The target is the energy transducer TonB from Chryseobacterium.

Its sequence: MKKIILFLFFTFNCWALAQNTPRYDYKPAVQSIPQEILQKLGFPDYKANIAETEPTFQGGLYIFRAAISDKFDTSAVESGSGRLSTILFFIIEKDGTISEVTTSGANGDFNKEAERTVKSIKNIWVPAKAGNKPIRYVYELPLVMNFD

The starting binder: MSEEALAFIRKNAPNMVDYLPQRLKDGRILFYVLYVDDEDFLSEAIIEAENEEEGEEVAEALEEALEISEEADKARGLSPSSSQ

Every structure and binding outcome here comes from computation, not from measurement.

We begin with S69N, in the binder's second helix, where the serine makes a hydrogen bond to the target's K133. With S69N in place, predicted binding is much weaker than for the starting design, our reference until something beats it. The asparagine still bonds to K133, but the binder shifts, and its V17, L78 and P80 lose contact with target K133, P134 and N132, respectively. The larger side chain may keep its own bond at the expense of the surrounding fit.

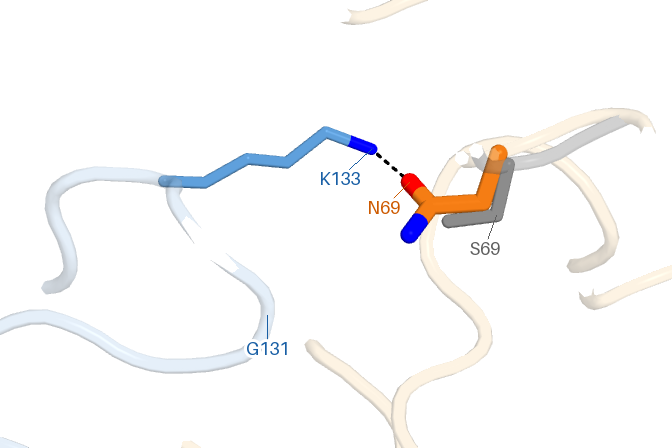
S69N near target G131 and K133, with the old binder overlaid on the new pose; in the close-ups, old side chains are gray, new ones orange and target residues blue. Only one of the repeated predictions is pictured each time, with dashes for its possible hydrogen bonds; the discussion ignores those that don't recur across predictions.

One turn along the helix, we try D73E. The aspartate lies against target K133 and forms a salt bridge with it. With D73E, the binder is expected to bind far less tightly, and no reliable bound arrangement emerges. Since the charge is unchanged, the likely trouble is glutamate's extra length.

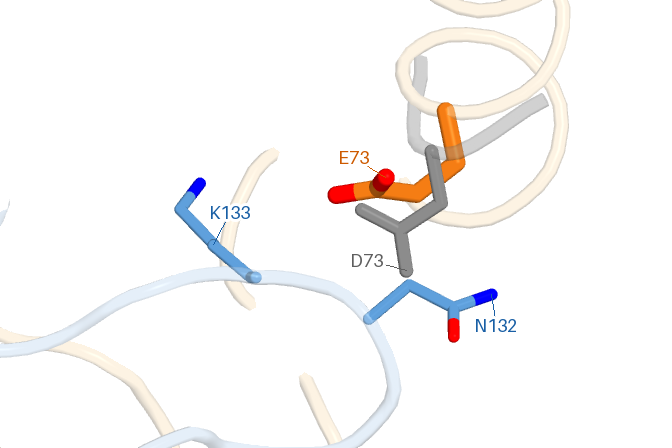
D73E beside target N132 and K133.

The next candidate is P80N, at a loop proline that rests against the target's N132. This binder should bind about as avidly as the reference, so we keep proline. The asparagine finds no lasting partner, and as the binder shifts, its L42 leaves target A51. Apparently neither lost contact is worth much.

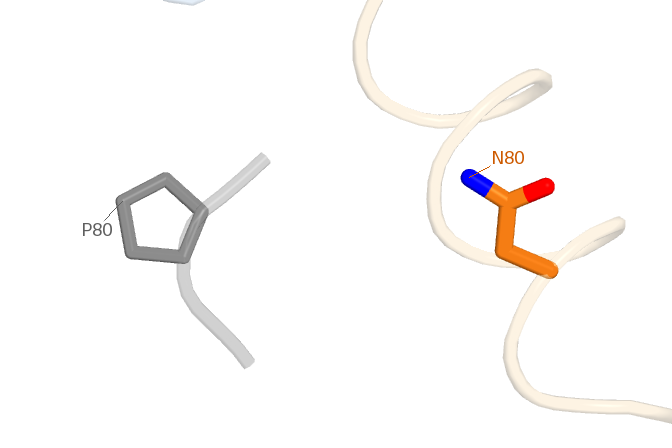
P80N, with no target residue near enough to be drawn.

Now take L42G, in the third strand, where the leucine touches target I50, A51 and A130. So, the L42G candidate versus the reference: the candidate is predicted to bind tighter, and it becomes the new reference. The glycine makes a backbone-to-backbone hydrogen bond with target I50. Binder L34 settles against target I50 and E52, while binder P80 leaves N132. Removing the side chain plausibly lets the two backbones come close enough to pair.

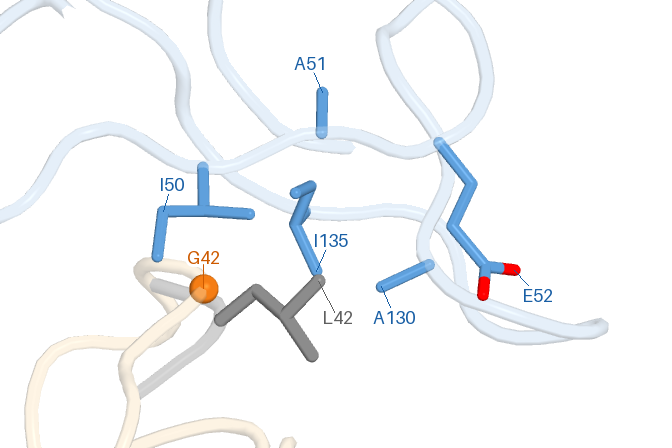
L42G among target I50, A51, E52, A130 and I135.

Here two substitutions come together, M16D and Y32W. The loop methionine only grazes target K133, and the tyrosine, in the second strand, has no consistent partner on the target. What happens to predicted binding is that it drops sharply. There is no dependable complex to inspect. The new charge or the larger ring could be responsible, and we cannot separate them.

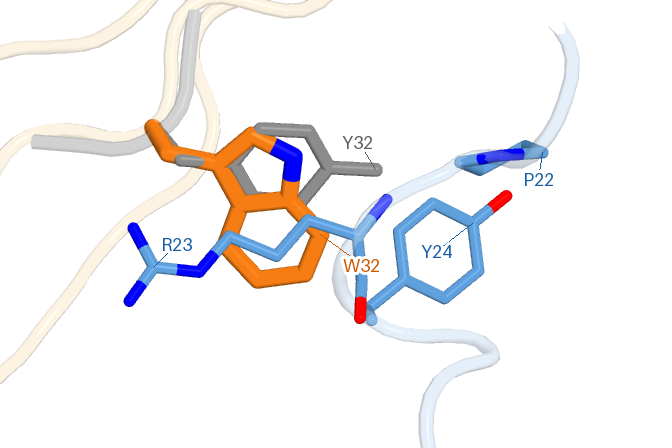
Y32W, overlaid on the earlier pose, near target P22, R23 and Y24.

Also in the second strand, D37Y replaces an aspartate that forms a salt bridge with target K47. With D37Y in place, modelled binding is far weaker than for the reference, and the binder cannot be placed with confidence. A bulky, neutral ring cannot supply the charge pairing, which probably explains the loss.

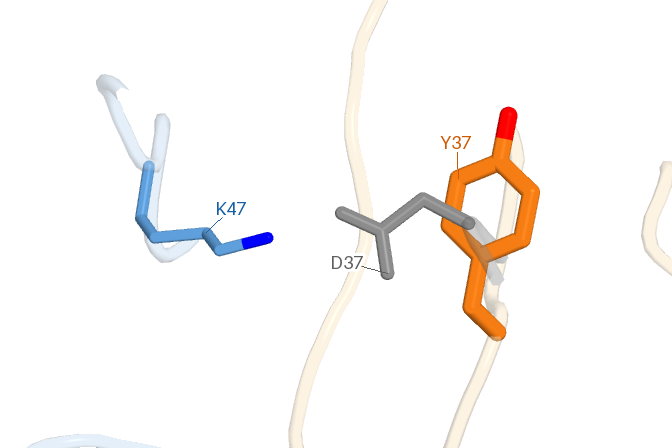
D37Y, overlaid on the earlier pose, beside target K47.

In the adjoining loop we try E39D. The glutamate also pairs with target K47, touches F43, and has a backbone hydrogen bond to R136. With E39D, the binder is expected to bind about as tightly, and the reference stands. Aspartate keeps those interactions and also lies against K47, while in the shifted complex binder E44 bonds to the backbone of target L8. Either acid seems able to do this job.

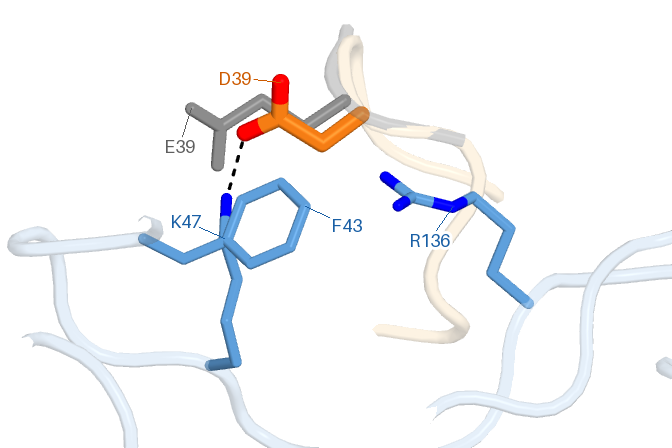
E39D with target F43, K47 and R136.

Suppose we combine E39D with E44Q. Binder E39 has the partners we just saw, and E44, in the third strand, only brushes target R23 and I50. The binder with this pair should bind more avidly than the reference, and we carry both forward. D39 behaves as before, the binder shifts, and Q44 makes only glancing contact with target A48 and I50. Because E39D alone changes little, the gain points to E44Q, at least alongside D39, though the contacts do not explain it.

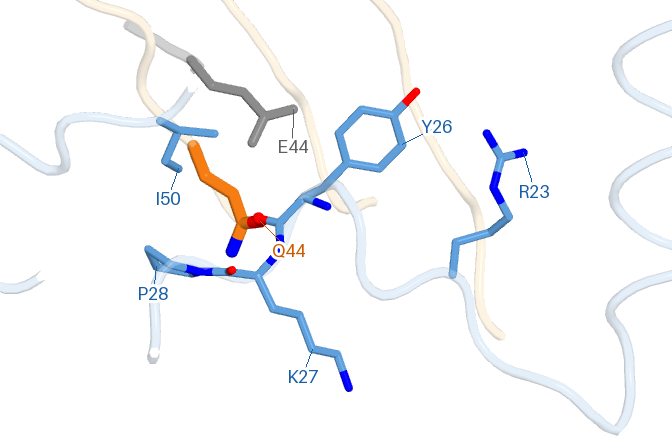
E44Q among target R23, Y26, K27, P28 and I50.

Near the binder's C terminus, S79L replaces a loop serine that scarcely reaches target N132. So, S79L versus the reference: they are predicted to bind about the same, and serine stays. Both the new leucine and its neighbor L78 now lean on N132, but the backbone of binder P14 loses its hydrogen bond to target K133. These changes may cancel, or each may matter little.

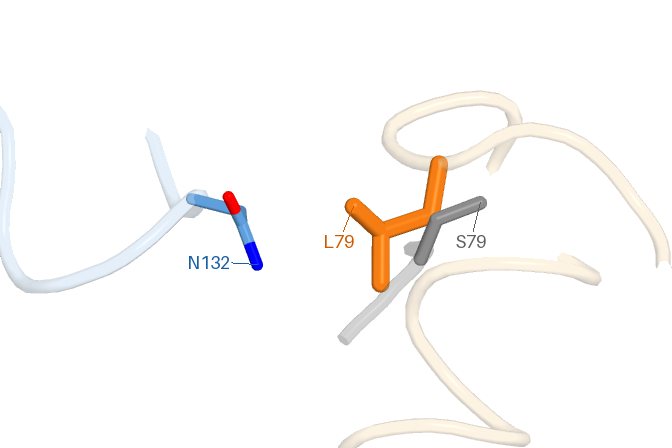
S79L beside target N132.

We return to D73E, now on the updated reference, where the aspartate still lies against target K133 and pairs with its charge. What happens to computed binding is that it falls a long way. This time we can see that glutamate keeps the salt bridge but loses the close packing. The binder moves, its P14 and L78 let go of target K133 and P134, and new contacts form with target I4 and F9. This suggests that the acid has to hold the lysine at the proper distance.

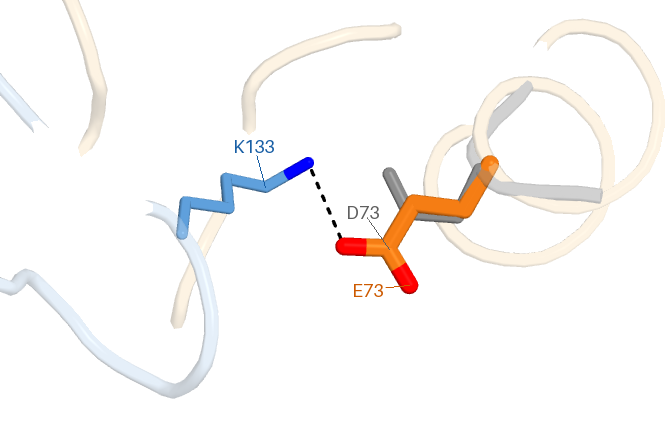
D73E beside target K133, with the old binder overlaid on the new pose.

In the first strand, V17L changes a valine nestled against target A130 and K133. With V17L in place, predicted binding is much weaker than for the reference. Leucine keeps A130 but loses K133, and binder P14, V36 and S69 all lose their hold on that lysine too. The longer, differently branched side chain probably pushes the binder out of position around this target loop.

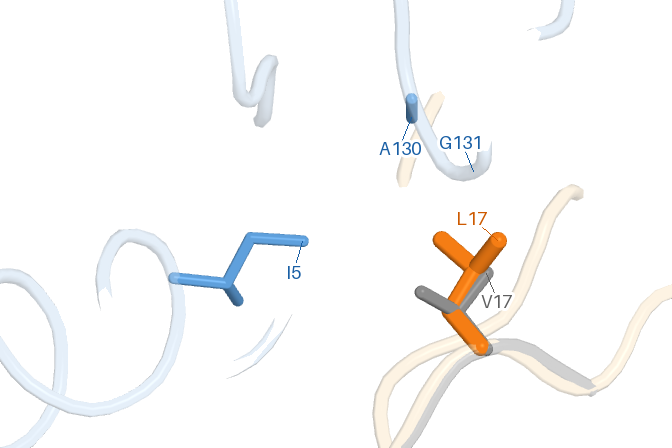
V17L near target I5, A130 and G131, with the old binder overlaid on the new pose.

The next candidate changes neighbors in the third strand, D40S and F41Y. The aspartate touches target K94 and R136, making a salt bridge with the first and pairing backbones with the second. The phenylalanine sits among target F43, K47, R136, Y137 and V138. With both substitutions, the binder is expected to bind far less tightly, and its placement becomes uncertain. Serine gives up the charge, and tyrosine's hydroxyl may not fit the ring's surroundings, but either or both could be at fault.

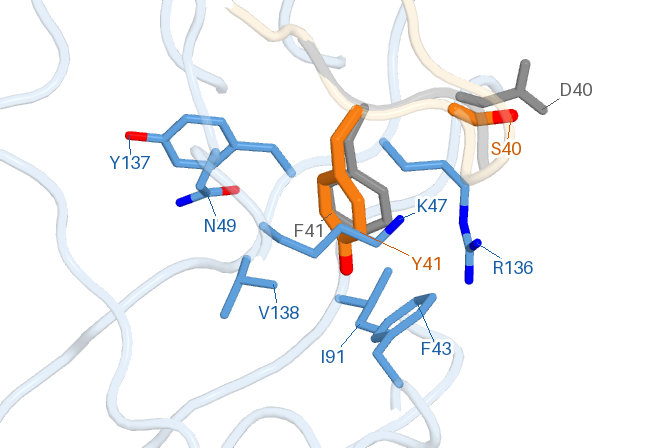
D40S and F41Y, overlaid on the earlier pose, with target residues including F43, K47, R136, Y137 and V138.

What about D40Y alone, replacing that same partner of target K94 and R136? This binder should bind much less avidly than the reference, and again there is no trustworthy complex. Position 40 is therefore sensitive even with F41 intact. Loss of the salt bridge would fit both substitutions tried here, although tyrosine's bulk may add to the cost.

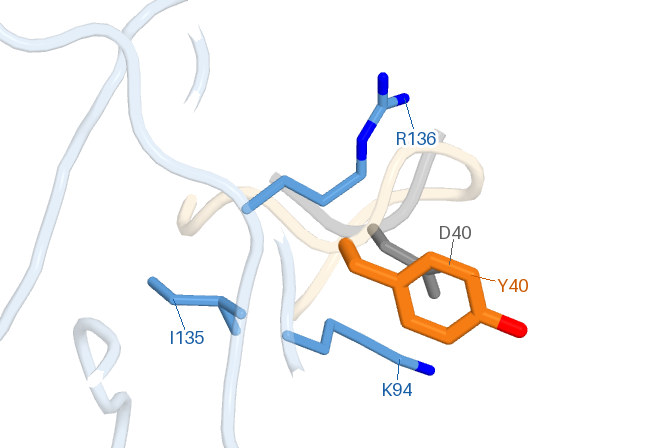
D40Y, overlaid on the earlier pose, near target K94, I135 and R136.

Now we pair P21A with the reversal D39E. The proline, in the first strand, skims target W15, and the aspartate engages target F43, K47 and R136. So, this candidate versus the reference: modelled binding is about the same, and neither substitution is kept. Alanine touches target A18, while glutamate loses some packing against K47 but retains the salt bridge and its other contacts. That again fits a position that accepts either acid.

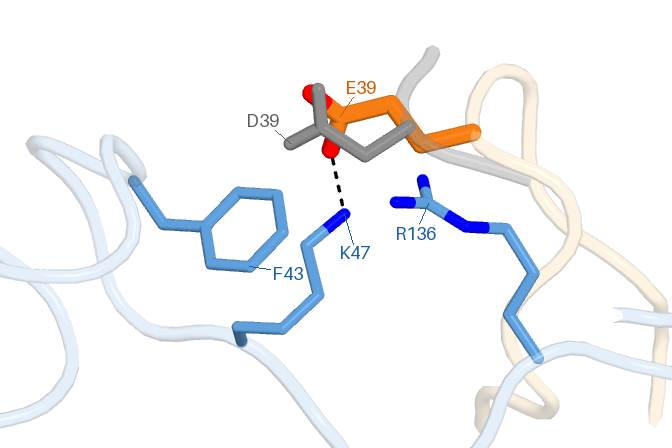
D39E with target F43, K47 and R136.

Another pair is Y19V with L78H. The first-strand tyrosine has only a faint contact with target F7, and the loop leucine rests on target P134. What happens to predicted binding is that it goes down steeply. Neither new residue holds on to the target. The binder shifts, loosening its P14 and D73 from target K133 and its F41 from K47. Losing the nonpolar contact with P134 is a plausible cause, but we cannot rule out Y19V.

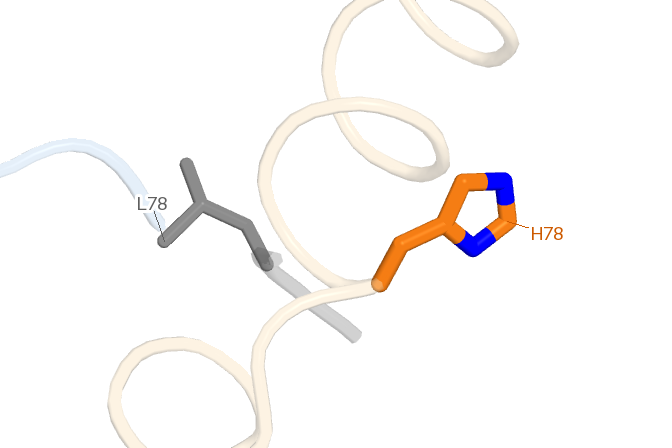
L78H, with no target residue close enough to be drawn.

Staying in the first strand, L20G removes a leucine that only just reaches target W15. With L20G in place, computed binding is stronger than for the reference, so this candidate takes over. Glycine itself merely brushes target Y24, but the complex rearranges: binder Y32 and L34 now press against Y24, and binder Q44 makes a hydrogen bond to it. The benefit looks indirect, with the smaller residue perhaps making room for that tyrosine.

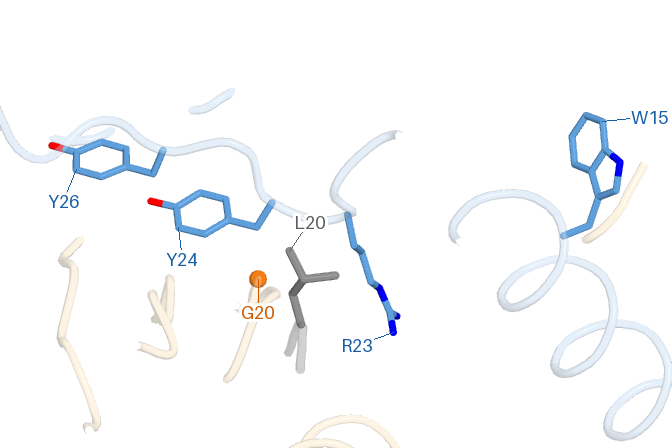
L20G among target W15, R23, Y24 and Y26.

Y32F takes the hydroxyl off a binder ring that now lies against target Y24 and Y26. With Y32F, the binder is expected to bind about as tightly, and we keep tyrosine. Phenylalanine holds both contacts and adds target K27 and P28. The hydroxyl seems dispensable, and the added contacts bring no evident gain.

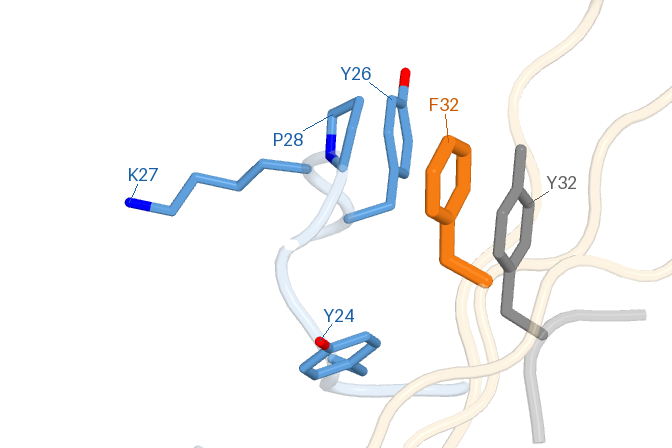
Y32F with target Y24, Y26, K27 and P28.

Back in the C-terminal loop, L78F replaces the leucine that sits on target P134. The binder with L78F should bind about as avidly as the reference, so leucine stays. The ring spreads across target N132, K133 and P134, while binder P14 loses its backbone bond to K133. A larger nonpolar group appears to be tolerated here without adding anything overall.

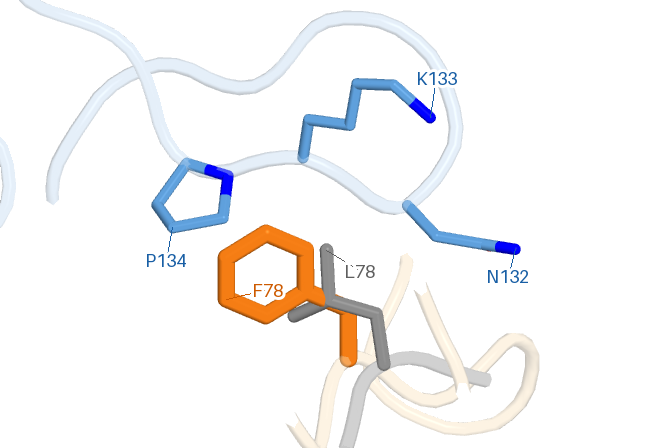
L78F beside target N132, K133 and P134.

The best design overall is thus the L20G candidate, which also carries L42G, E39D and E44Q. It is predicted to bind far better than the starting binder, and its interface is modelled with confidence.

Its sequence: MSEEALAFIRKNAPNMVDYGPQRLKDGRILFYVLYVDDDDFGSQAIIEAENEEEGEEVAEALEEALEISEEADKARGLSPSSSQ

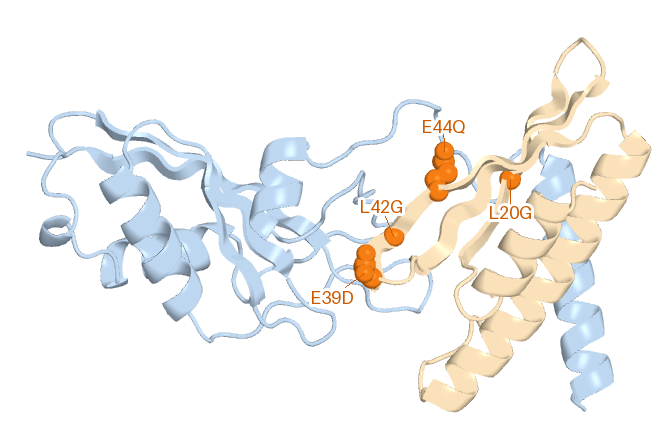
The whole final complex, with the target pale blue, the binder pale orange, and the substitutions L20G, E39D, L42G and E44Q as orange spheres.

So what does this target want? The predictions favor a close fit around its K133, supplied by binder V17, V36, S69 and D73, with a nonpolar side chain at binder position 78 against target P134. They favor acids at binder positions 37 and 39 facing target K47, aspartate at 40 facing target K94, and phenylalanine at 41 among target F43, Y137 and V138, though that ring is never changed alone.

They also favor making room. Glycine at binder position 42 goes with backbone pairing to target I50, and glycine at 20 goes with a cluster around target Y24, formed by an aromatic ring at binder position 32, leucine at 34 and glutamine at 44.

What they argue against is replacing the binder's acids at 37 and 40 with neutral bulk, or lengthening its side chains at 17, 69 and 73. Either acid serves at position 39, but at those three sites beside the target's K133, even a conservative substitution carries a large predicted cost.